Side-chain swaps in an antibody Fv against a B12-binding domain

A lone tryptophan marks the largely helical site examined here, on a B12-binding domain-containing protein from Bacillota. All structures and binding outcomes were predictions from modelled interfaces, not measurements.

Target sequence: MTREELLKAIITELQKGKIKDFNEHVQEALREQIPATVLLNDAFLVAMQNVADKWSQGKAFIPEVLIAAGCLNSGLD

Starting Fv: VH: QVQLVQSGGGVVQPGRSLKLSCLASGYSFGFYFLNWVKQRPGRGLEWIGRIYPRRGIIHYNQDFKDRFTISRDKSKNTLYLQMNSLRPEDTAVYYCARGLFPMLNDWGQGTLVTVSS VL: DIQMTQSPSTLSASVGDRVTITCKASENIQLALSWYQQKPGKAPKLLIYGATFLRTGVPSRFSGSGSGTDFTLTISSLQPDDFATYYCGQLINPDATFGQGTKVEVK

The two are predicted to dock like this:
């Protein structure tokens, strides 16, 4: 998986609350020596901004929002 | 460190106006919402409204919509609550709170407003 | 608006007791329930989000359960630091709403 594909997968998994896949791909990113600051700024913040935007517009379903919040707490640890 | 430092409270006469401030500092994530919460002495928590700073979207509790206005100054990183036509029942501690949308993660210290003659 | 009803309003307990506080939502809010602790003169603190997830730093004696409309906060063995007022709240509806609070006090 390319660096770009891995970051895109992490974004998608965080937005959809796929905790196991998210954690696995975060660990793979760290093994690929992607800096923690890149993960935070280019994947985590982007994903959470997208979820918050959808919720502010009434578009996000509540289970997805809760799972995304849980994934963010897990990934920040 | 997230910090919400509140100011602007005090004692005012009925019918007057007051503007509360909440200075936010620390990491700023574009997905957080800023909220105002009222707590009358010896009573529970009552949500006033929130702003989504990224899009400028504001939602109000309808009980407060007529007299209270939420605004922000992006350059000063400050949230405001404008309270007009104050009544004795507006006597309360007012909290600002920053939240990831399903929860209120961080709270300011509270600002006491007392409305009496 | 979604109404949040807590019970009991006041609960007298001793250190070591198992304490249970309930919260009922007037509509299905799925898992979108948070619990807050407040001590006199202090701002509320978030304890639990998503009905069951403990915030980092919250003691493991606190737990949350439930989904839909019926939710429970449990303190497995009450400690002196746990005497406080507890609020449930939901923020997924455009208008956020809180329960009226449950005061846990010394028996």
């Amino acid at each position: 998986m390319t660096r770009e594909e891995l970051l895109k997968a992490i974004i998608t998994e965080l937005q959809k609350g796929k905790i196991k896949d998210f954690n696995e791909h975060v660990q793979e990113a760290l093994r690929e020596q992607i800096p923690a600051t890149v993960l935070l700024n280019d994947a985590f913040l982007v994903a959470m901004q997208n979820v918050a935007d959808k919720w502010s517009q009434g578009k996000a379903f509540i289970p997805e929002v809760l799972i995304a919040a849980g994934c963010l707490n897990s990934g920040l640890d | 460190q997230v910090q919400l430092v509140q100011s602007g409270g005090g004692v005012v006469q009925p019918g007057r106006s007051l503007k509360l401030s909440c200075l936010a500092s620390g990491y700023s994530f574009g997905f957080y919402f800023l909220n105002w919460v009222k707590q009358r002495p010896g009573r529970g928590l009552e949500w006033i409204g929130r702003i989504y700073p990224r899009r400028g979207i504001i939602h109000y509790n309808q009980d407060f919509k007529d007299r209270f206005t939420i605004s922000r100054d992006k350059s000063k990183n400050t949230l405001y609550l404008q309270m007009n036509s104050l009544r004795p029942e507006d006597t309360a501690v007012y909290y600002c709170a920053r939240g990831l949308f399903p929860m209120l993660n961080d709270w300011g210290q509270g600002t006491l407003v007392t409305v009496s003659s | 608006d979604i109404q949040m009803t807590q019970s009991p309003s006041t609960l007298s307990a001793s250190v070591g007791d198992r304490v249970t506080i309930t919260c009922k939502a007037s509509e299905n809010i799925q898992l979108a329930l948070s619990w807050y602790q407040q001590k006199p003169g202090k701002a509320p603190k978030l304890l639990i989000y998503g009905a069951t997830f403990l915030r980092t730093g919250v003691p493991s004696r606190f737990s949350g359960s439930g989904s839909g409309t019926d939710f429970t906060l449990t303190i497995s063995s009450l400690q002196p630091d746990d005497f406080a007022t507890y609020y449930c709240g939901q923020l997924i509806n455009p208008d956020a709403t809180f329960g009226q609070g449950t005061k846990v006090e010394v028996k």

The prefixes H: and L: denote the binder's heavy and light chains, each numbered sequentially; unprefixed residues belong to the target. The tryptophan, Trp55, shared a helix with Met48, Val51, Ala52 and the acidic Asp53, which faced the heavy chain. The light chain lay mainly along the next helix, beginning at Pro63. Each mutant was built on and compared with the baseline, the best design at that point.

Mutant 1. The swaps were H:Phe29→Tyr + H:Arg54→Thr + H:Phe101→Arg + L:Tyr49→Pro. H:Phe29 had touched Leu45, H:Arg54 had bonded to Gln49 and Asp53, and L:Tyr49 to Asn73. In CDR-H3, H:Phe101 had occupied a patch formed by Met48, Val51, Ala52, Trp55 and Val65. The predicted effect was weaker binding. No reliable pose emerged, possibly because a charge entered a nonpolar patch while a salt bridge was removed.

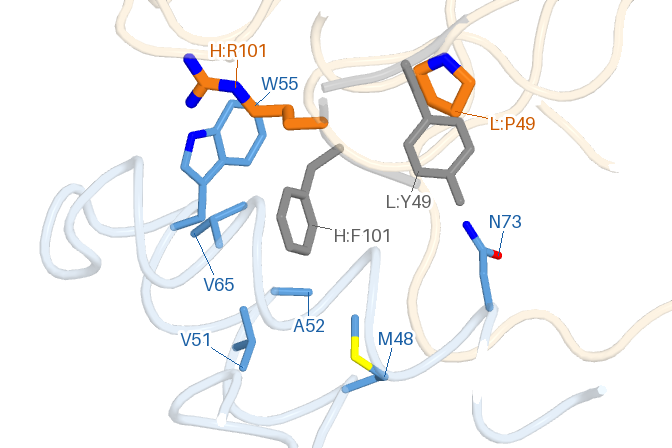
H:Phe101→Arg + L:Tyr49→Pro overlaid on the baseline pose, with old side chains gray, new ones orange, and target residues including Met48, Trp55 and Asn73 blue. Dashes in these pictures mark polar contacts in a single prediction; the text counts only contacts that most of the models share.

Mutant 2. H:Phe33→Trp + H:Phe101→Ile replaced two rings that had both rested against Ala52 and Trp55, with H:Phe33 of CDR-H1 also reaching Ser56. In predicted binding, this mutant underperformed the baseline. Its placement was uncertain. Either the larger indole or the β-branched isoleucine may have fitted poorly against the helix.

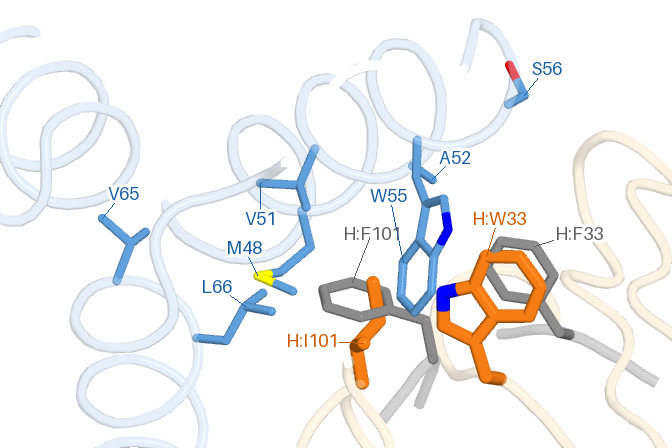
H:Phe33→Trp + H:Phe101→Ile beside Val51, Ala52, Trp55 and Ser56.

Mutant 3. This mutant carried H:Phe33→Tyr + H:Tyr52→Phe + H:Arg55→Lys + L:Tyr49→Asn. In CDR-H2, H:Tyr52 had hydrogen-bonded to Asp53 and H:Arg55 had formed a salt bridge with it; H:Phe33 had met Trp55, and L:Tyr49 Asn73. The computed effect on binding was detrimental. No dependable contacts could be assigned, although deleting the hydroxyl directed at Asp53 was one plausible cost.

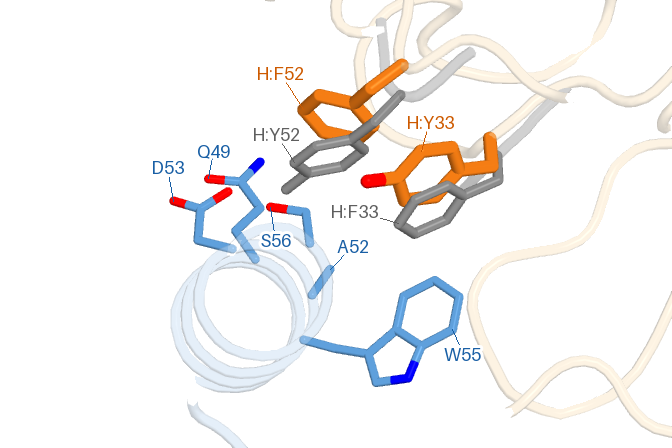
H:Tyr52→Phe + H:Phe33→Tyr overlaid on the baseline pose near Ala52, Asp53 and Trp55.

Mutant 4. H:Arg50→Met + H:Leu100→Phe changed an arginine lying against Trp55 and a leucine that grazed Met48, Ala69 and Leu72. Predicted affinity was reduced. The model settled on no clear arrangement. Methionine cannot reproduce arginine's cation–π attraction to an indole, and phenylalanine may have crowded CDR-H3, but neither swap was tested alone.

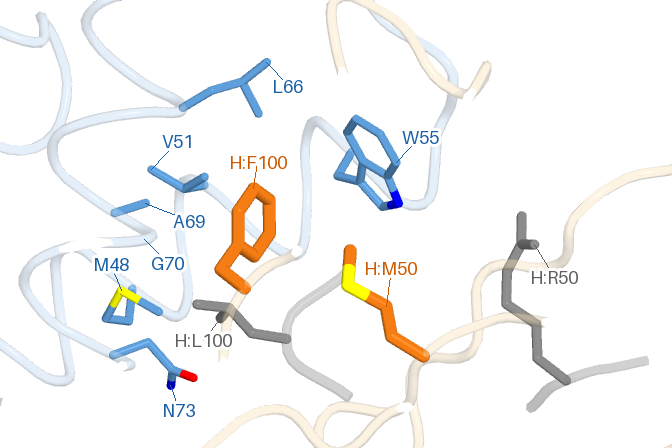
H:Arg50→Met + H:Leu100→Phe with Met48, Trp55 and Ala69.

Mutant 5. The swaps were H:Phe31→Ile + H:Phe101→Leu + L:Gln30→Leu + L:Leu31→Ile. H:Phe31 had covered Leu45, Met48, Gln49 and Leu72, and H:Phe101 the patch beside Trp55. In CDR-L1, L:Gln30 had met Pro63 and L:Leu31 had brushed Leu66. The model suggested essentially unchanged recognition, and the swaps were not kept. H:Ile31 retained Met48 and Gln49, H:Leu101 held most of its patch, L:Leu30 added Phe61, and L:Ile31 settled against Leu66. Light-chain gains may have offset the smaller heavy-chain side chains.

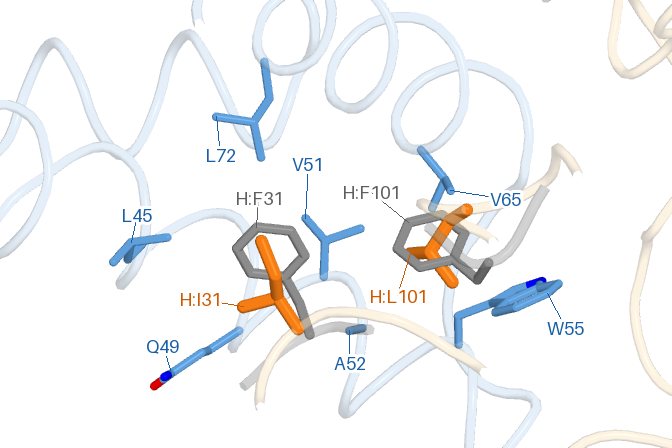
H:Phe101→Leu + H:Phe31→Ile with Leu45, Gln49, Val51 and Trp55.

Mutant 6. H:Arg54→Tyr + H:Phe101→Asn + H:Pro102→Glu + L:Ala32→Val altered a salt bridge to Asp53, the ring beside Trp55, and two residues contacting Leu66. The resulting Fv was predicted to bind less readily. It could not be placed reliably, perhaps because asparagine and glutamate are costly to bury against nonpolar surface.

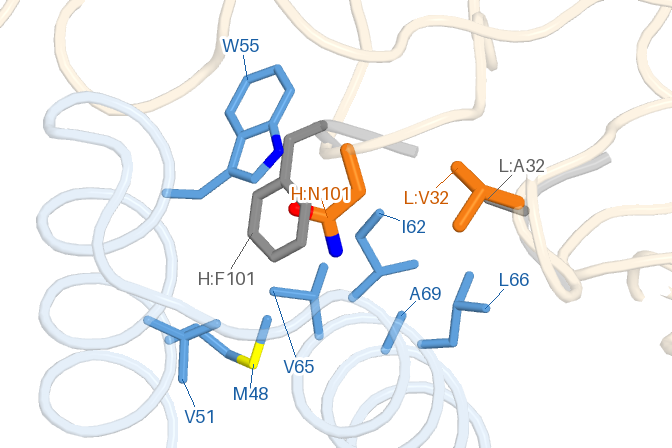
H:Phe101→Asn + L:Ala32→Val overlaid on the baseline pose near Trp55, Val65 and Leu66.

Mutant 7. L:Leu31→Ile + L:Thr56→Asn changed residues in marginal contact with Leu66 and Asp77, respectively. The expected effect was stronger binding, and this mutant became the baseline. L:Ile31 now lay against Pro63, Glu64 and Ile67, while L:Asn56 only skimmed Ser74. L:Ala32 moved from Leu66 to Pro63, L:Leu91 took up Leu66, and H:Pro102 reached Trp55. The isoleucine seemed the likelier contributor, although its different contacts in mutant 5 suggested a dependence on its neighbours.

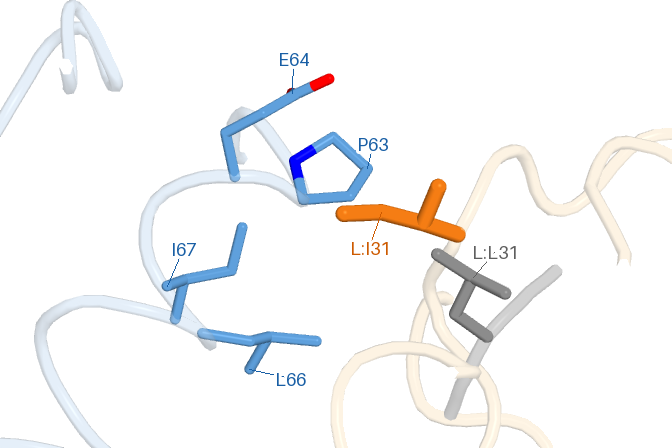
L:Leu31→Ile with Pro63, Glu64, Leu66 and Ile67.

Mutant 8. This mutant combined H:Phe29→Gly + H:Leu100→Glu + L:Ala32→Glu + L:Arg55→Gln. H:Phe29 had contacted Leu45 and L:Ala32 Pro63; H:Leu100 had grazed Met48 and Ala69, and L:Arg55 had no stable partner. Modelled binding fell short of the baseline. The pose shifted, with L:Glu32 hydrogen-bonding to the Ile62 backbone, H:Gly29 losing Leu45, and both H:Phe101 and H:Pro102 leaving Trp55. The new contacts apparently did not repay the lost hydrophobic packing.

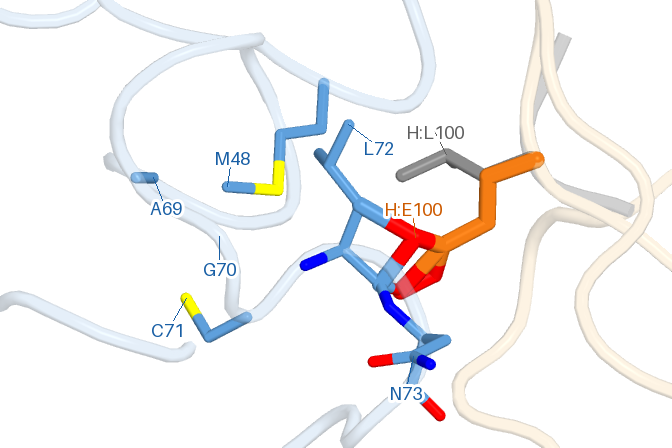
H:Leu100→Glu with Met48, Ala69, Cys71, Leu72 and Asn73.

Mutant 9. The swaps were H:Phe31→Ser + L:Ala32→Ser + L:Tyr49→Ile + L:Phe53→His. H:Phe31 had covered Leu45, Met48 and Gln49, while the light-chain residues had lined Pro63, Leu66, Ile67 and Gly70. The predicted effect on binding was strongly detrimental. No trustworthy pose remained, plausibly because nonpolar cover was stripped from both helices at once.

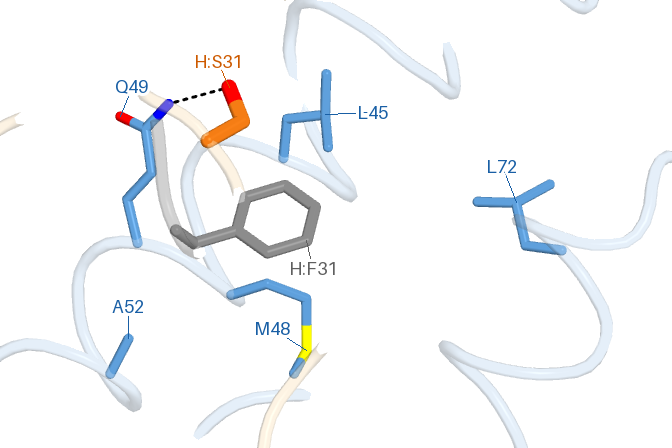
H:Phe31→Ser with Leu45, Met48 and Gln49.

Mutant 10. H:Phe33→Tyr + H:Arg50→Lys + H:Arg55→Lys + H:Phe101→Ile changed three residues touching Trp55, together with the H:Arg55 salt bridge to Asp53. Computed affinity was greatly reduced. The complex was too uncertain to interpret. Although each swap was fairly conservative, the surroundings of Trp55 may have demanded particular shapes as well as similar chemistry.

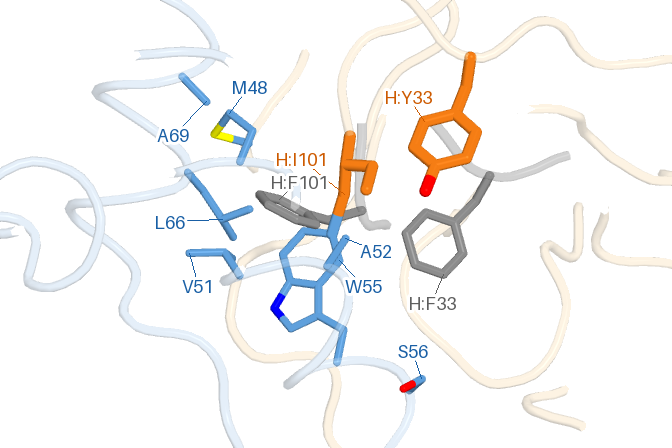
H:Phe101→Ile + H:Phe33→Tyr with Val51, Ala52, Trp55 and Leu66.

Mutant 11. This mutant carried H:Arg55→Asn + H:Phe101→Leu + H:Asn105→Leu + L:Arg55→Gln. H:Arg55 had paired with Asp53, and H:Phe101 had contacted Met48, Val51, Trp55 and Leu66. H:Asn105 had brushed Asn73, and L:Arg55 had no lasting contact. The model suggested greatly enhanced recognition, and all four swaps entered the baseline. H:Asn55 hydrogen-bonded to Ser56, H:Leu101 nestled among Val51, Ala52, Trp55, Phe61 and Leu66, and H:Met103 gained Leu66; the other two swaps added no contacts. Leucine may have let CDR-H3 seat better, but it had brought no net gain in mutant 5, so the credit belonged to the combination.

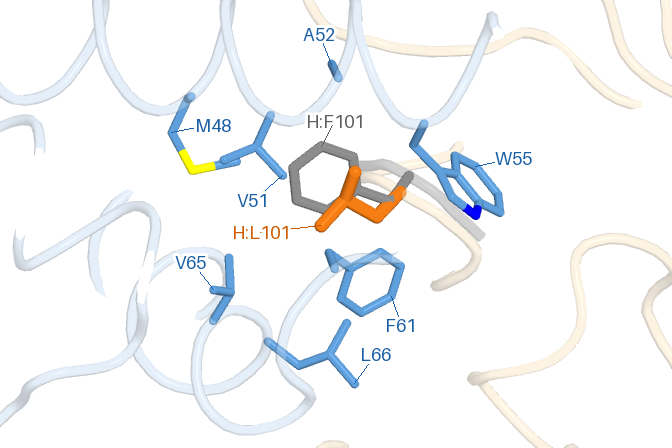
H:Phe101→Leu with Val51, Ala52, Trp55, Phe61 and Leu66.

Mutant 12. The swaps were H:Phe31→Ile + H:Pro102→Thr + L:Asn56→Thr + L:Ile92→Tyr. H:Phe31 had touched Leu45 and Met48, and H:Pro102 Trp55, Phe61 and Leu66. L:Asn56 had skimmed Ser74, and L:Ile92 in CDR-L3 had met Pro63. This Fv was predicted to bind more readily and became the baseline. L:Tyr92 lay against Phe61 and Pro63 and hydrogen-bonded to the Phe61 backbone, while the restored L:Thr56 bonded to Ser74. H:Ile31 contacted Met48 and Gln49, H:Leu100 and H:Leu101 gained Met48, and H:Thr102 gave up Leu66. The added hydrogen bonds and packing around Met48 probably outweighed the losses.

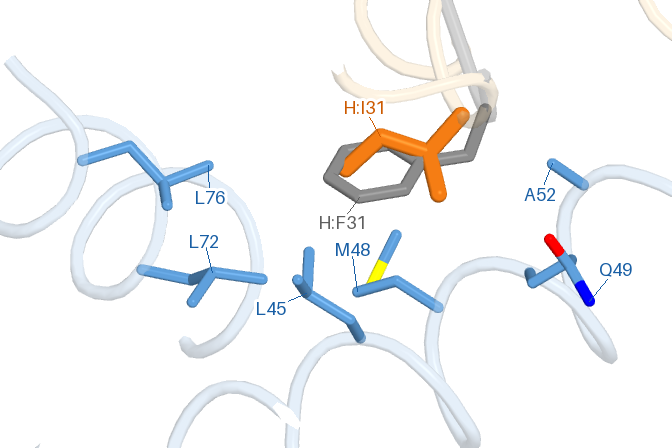
H:Phe31→Ile with Leu45, Met48 and Gln49.

Mutant 13. This mutant combined H:Leu105→Val + L:Ile31→Ala + L:Ala32→Glu + L:Tyr92→Asp. L:Ile31 and L:Tyr92 had together covered Phe61, Pro63, Glu64 and Ile67; L:Ala32 had grazed Pro63 and Leu66, and H:Leu105 Asn73. Predicted binding fell far below the baseline. None of the new residues kept a stable contact. Lost packing was the likely cause, perhaps compounded by repulsion between the added carboxylates and Glu64.

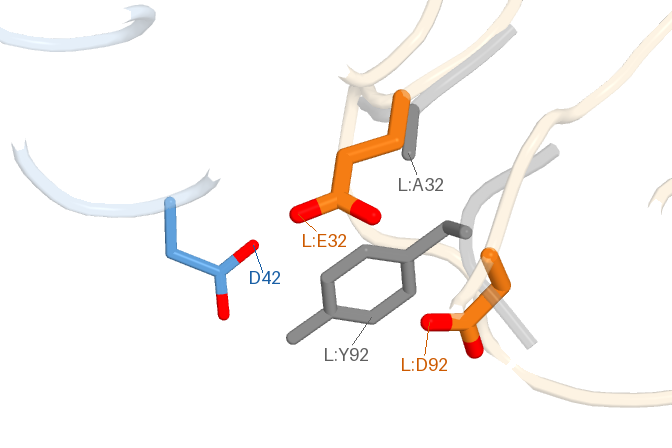
L:Tyr92→Asp + L:Ala32→Glu with Asp42, the baseline binder overlaid on the mutant's pose.

Mutant 14. The swaps were H:Phe29→Ser + H:Thr102→Pro + L:Gln30→Asp + L:Phe53→Asn. H:Phe29 had spanned Leu45 and Leu76, and H:Thr102 Trp55 and Phe61; L:Gln30 had met Pro63, and L:Phe53 Ile67. The modelled effect on binding was unfavorable. H:Pro102 regained Leu66, but H:Ser29 and L:Asn53 scarcely reached the target, and L:Asp30 sat near the like-charged Glu64. Since proline had served in earlier baselines, the lost rings and charge repulsion were likelier explanations.

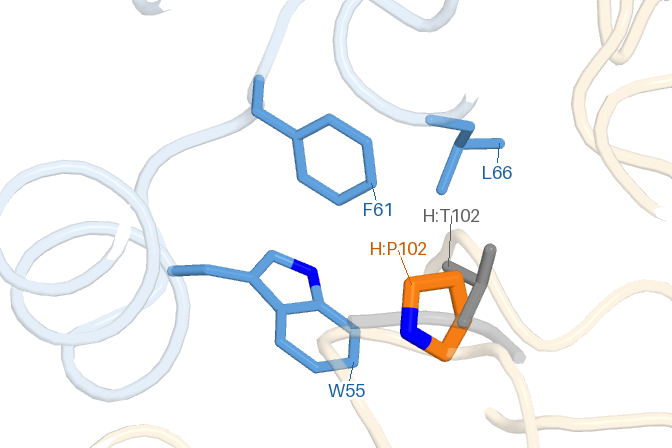
H:Thr102→Pro with Trp55, Phe61 and Leu66.

Mutant 15. This mutant carried H:Phe29→Leu + H:Phe33→Ala + H:Leu105→Ile + L:Gln30→Leu. H:Phe29 had contacted Leu45 and Leu76, and H:Phe33 Ala52, Trp55 and Ser56; H:Leu105 had brushed Asn73, and L:Gln30 had met Pro63. Predicted affinity was sharply reduced. H:Ala33 lost its hold on the target and H:Thr102 left Trp55. The other three positions kept their partners, pointing to removal of the H:Phe33 ring as the probable cause.

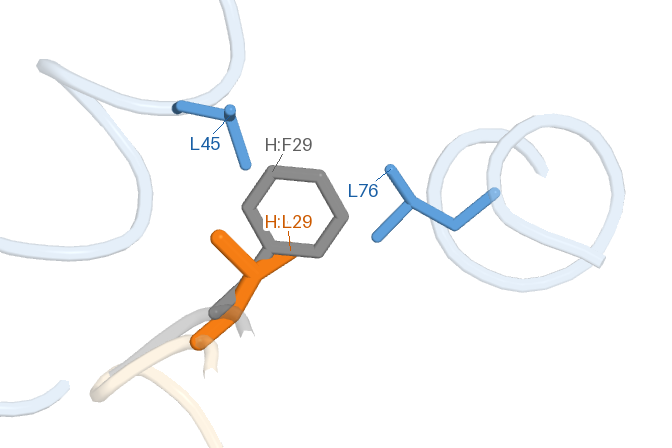
H:Phe29→Leu with Leu45 and Leu76.

The best design was mutant 12, predicted to bind far better than the starting Fv. It carried H:Phe31→Ile + H:Arg55→Asn + H:Phe101→Leu + H:Pro102→Thr + H:Asn105→Leu + L:Leu31→Ile + L:Arg55→Gln + L:Ile92→Tyr, and its interface was modelled with confidence.

Final Fv: VH: QVQLVQSGGGVVQPGRSLKLSCLASGYSFGIYFLNWVKQRPGRGLEWIGRIYPRNGIIHYNQDFKDRFTISRDKSKNTLYLQMNSLRPEDTAVYYCARGLLTMLLDWGQGTLVTVSS VL: DIQMTQSPSTLSASVGDRVTITCKASENIQIALSWYQQKPGKAPKLLIYGATFLQTGVPSRFSGSGSGTDFTLTISSLQPDDFATYYCGQLYNPDATFGQGTKVEVK

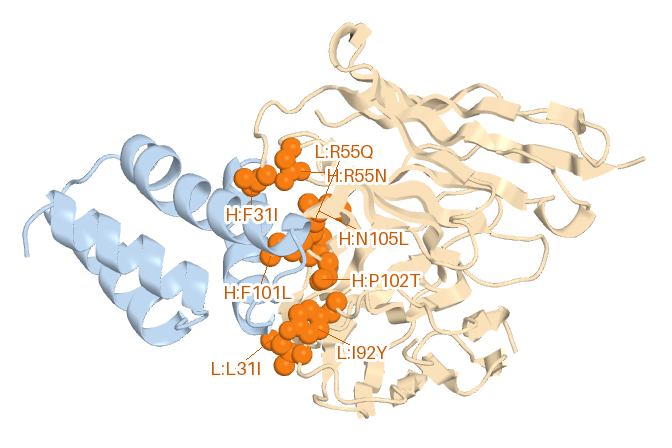
The final complex, with the target pale blue, the binder pale orange, and side chains differing from the start as orange spheres.

Overall, the predictions favored close, mostly nonpolar packing around Trp55 and across both helices, although no swap was tested singly. H:Phe33, H:Arg50 and H:Thr102 surrounded the tryptophan, while H:Leu100, H:Leu101 and H:Met103 covered the surface around Met48, Leu66 and Ala69. Hydrophobic side chains were also preferred at H:29 and H:31, facing Leu45 and Met48. On the light chain, isoleucine at L:31 and aromatic rings at L:49, L:53 and L:92 suited the stretch from Phe61 to Gly70. Polar partners completed the interface: H:Tyr52 and H:Arg54 for Asp53, H:Asn55 for Ser56, and L:Thr56 for Ser74. A second salt bridge to Asp53 was dispensable.

The predictions disfavored combinations that replaced H:Phe33 or H:Arg50, put arginine, asparagine or isoleucine at H:101, reduced contacting rings to small or polar side chains, or added acidic light-chain residues near Pro63 and Glu64.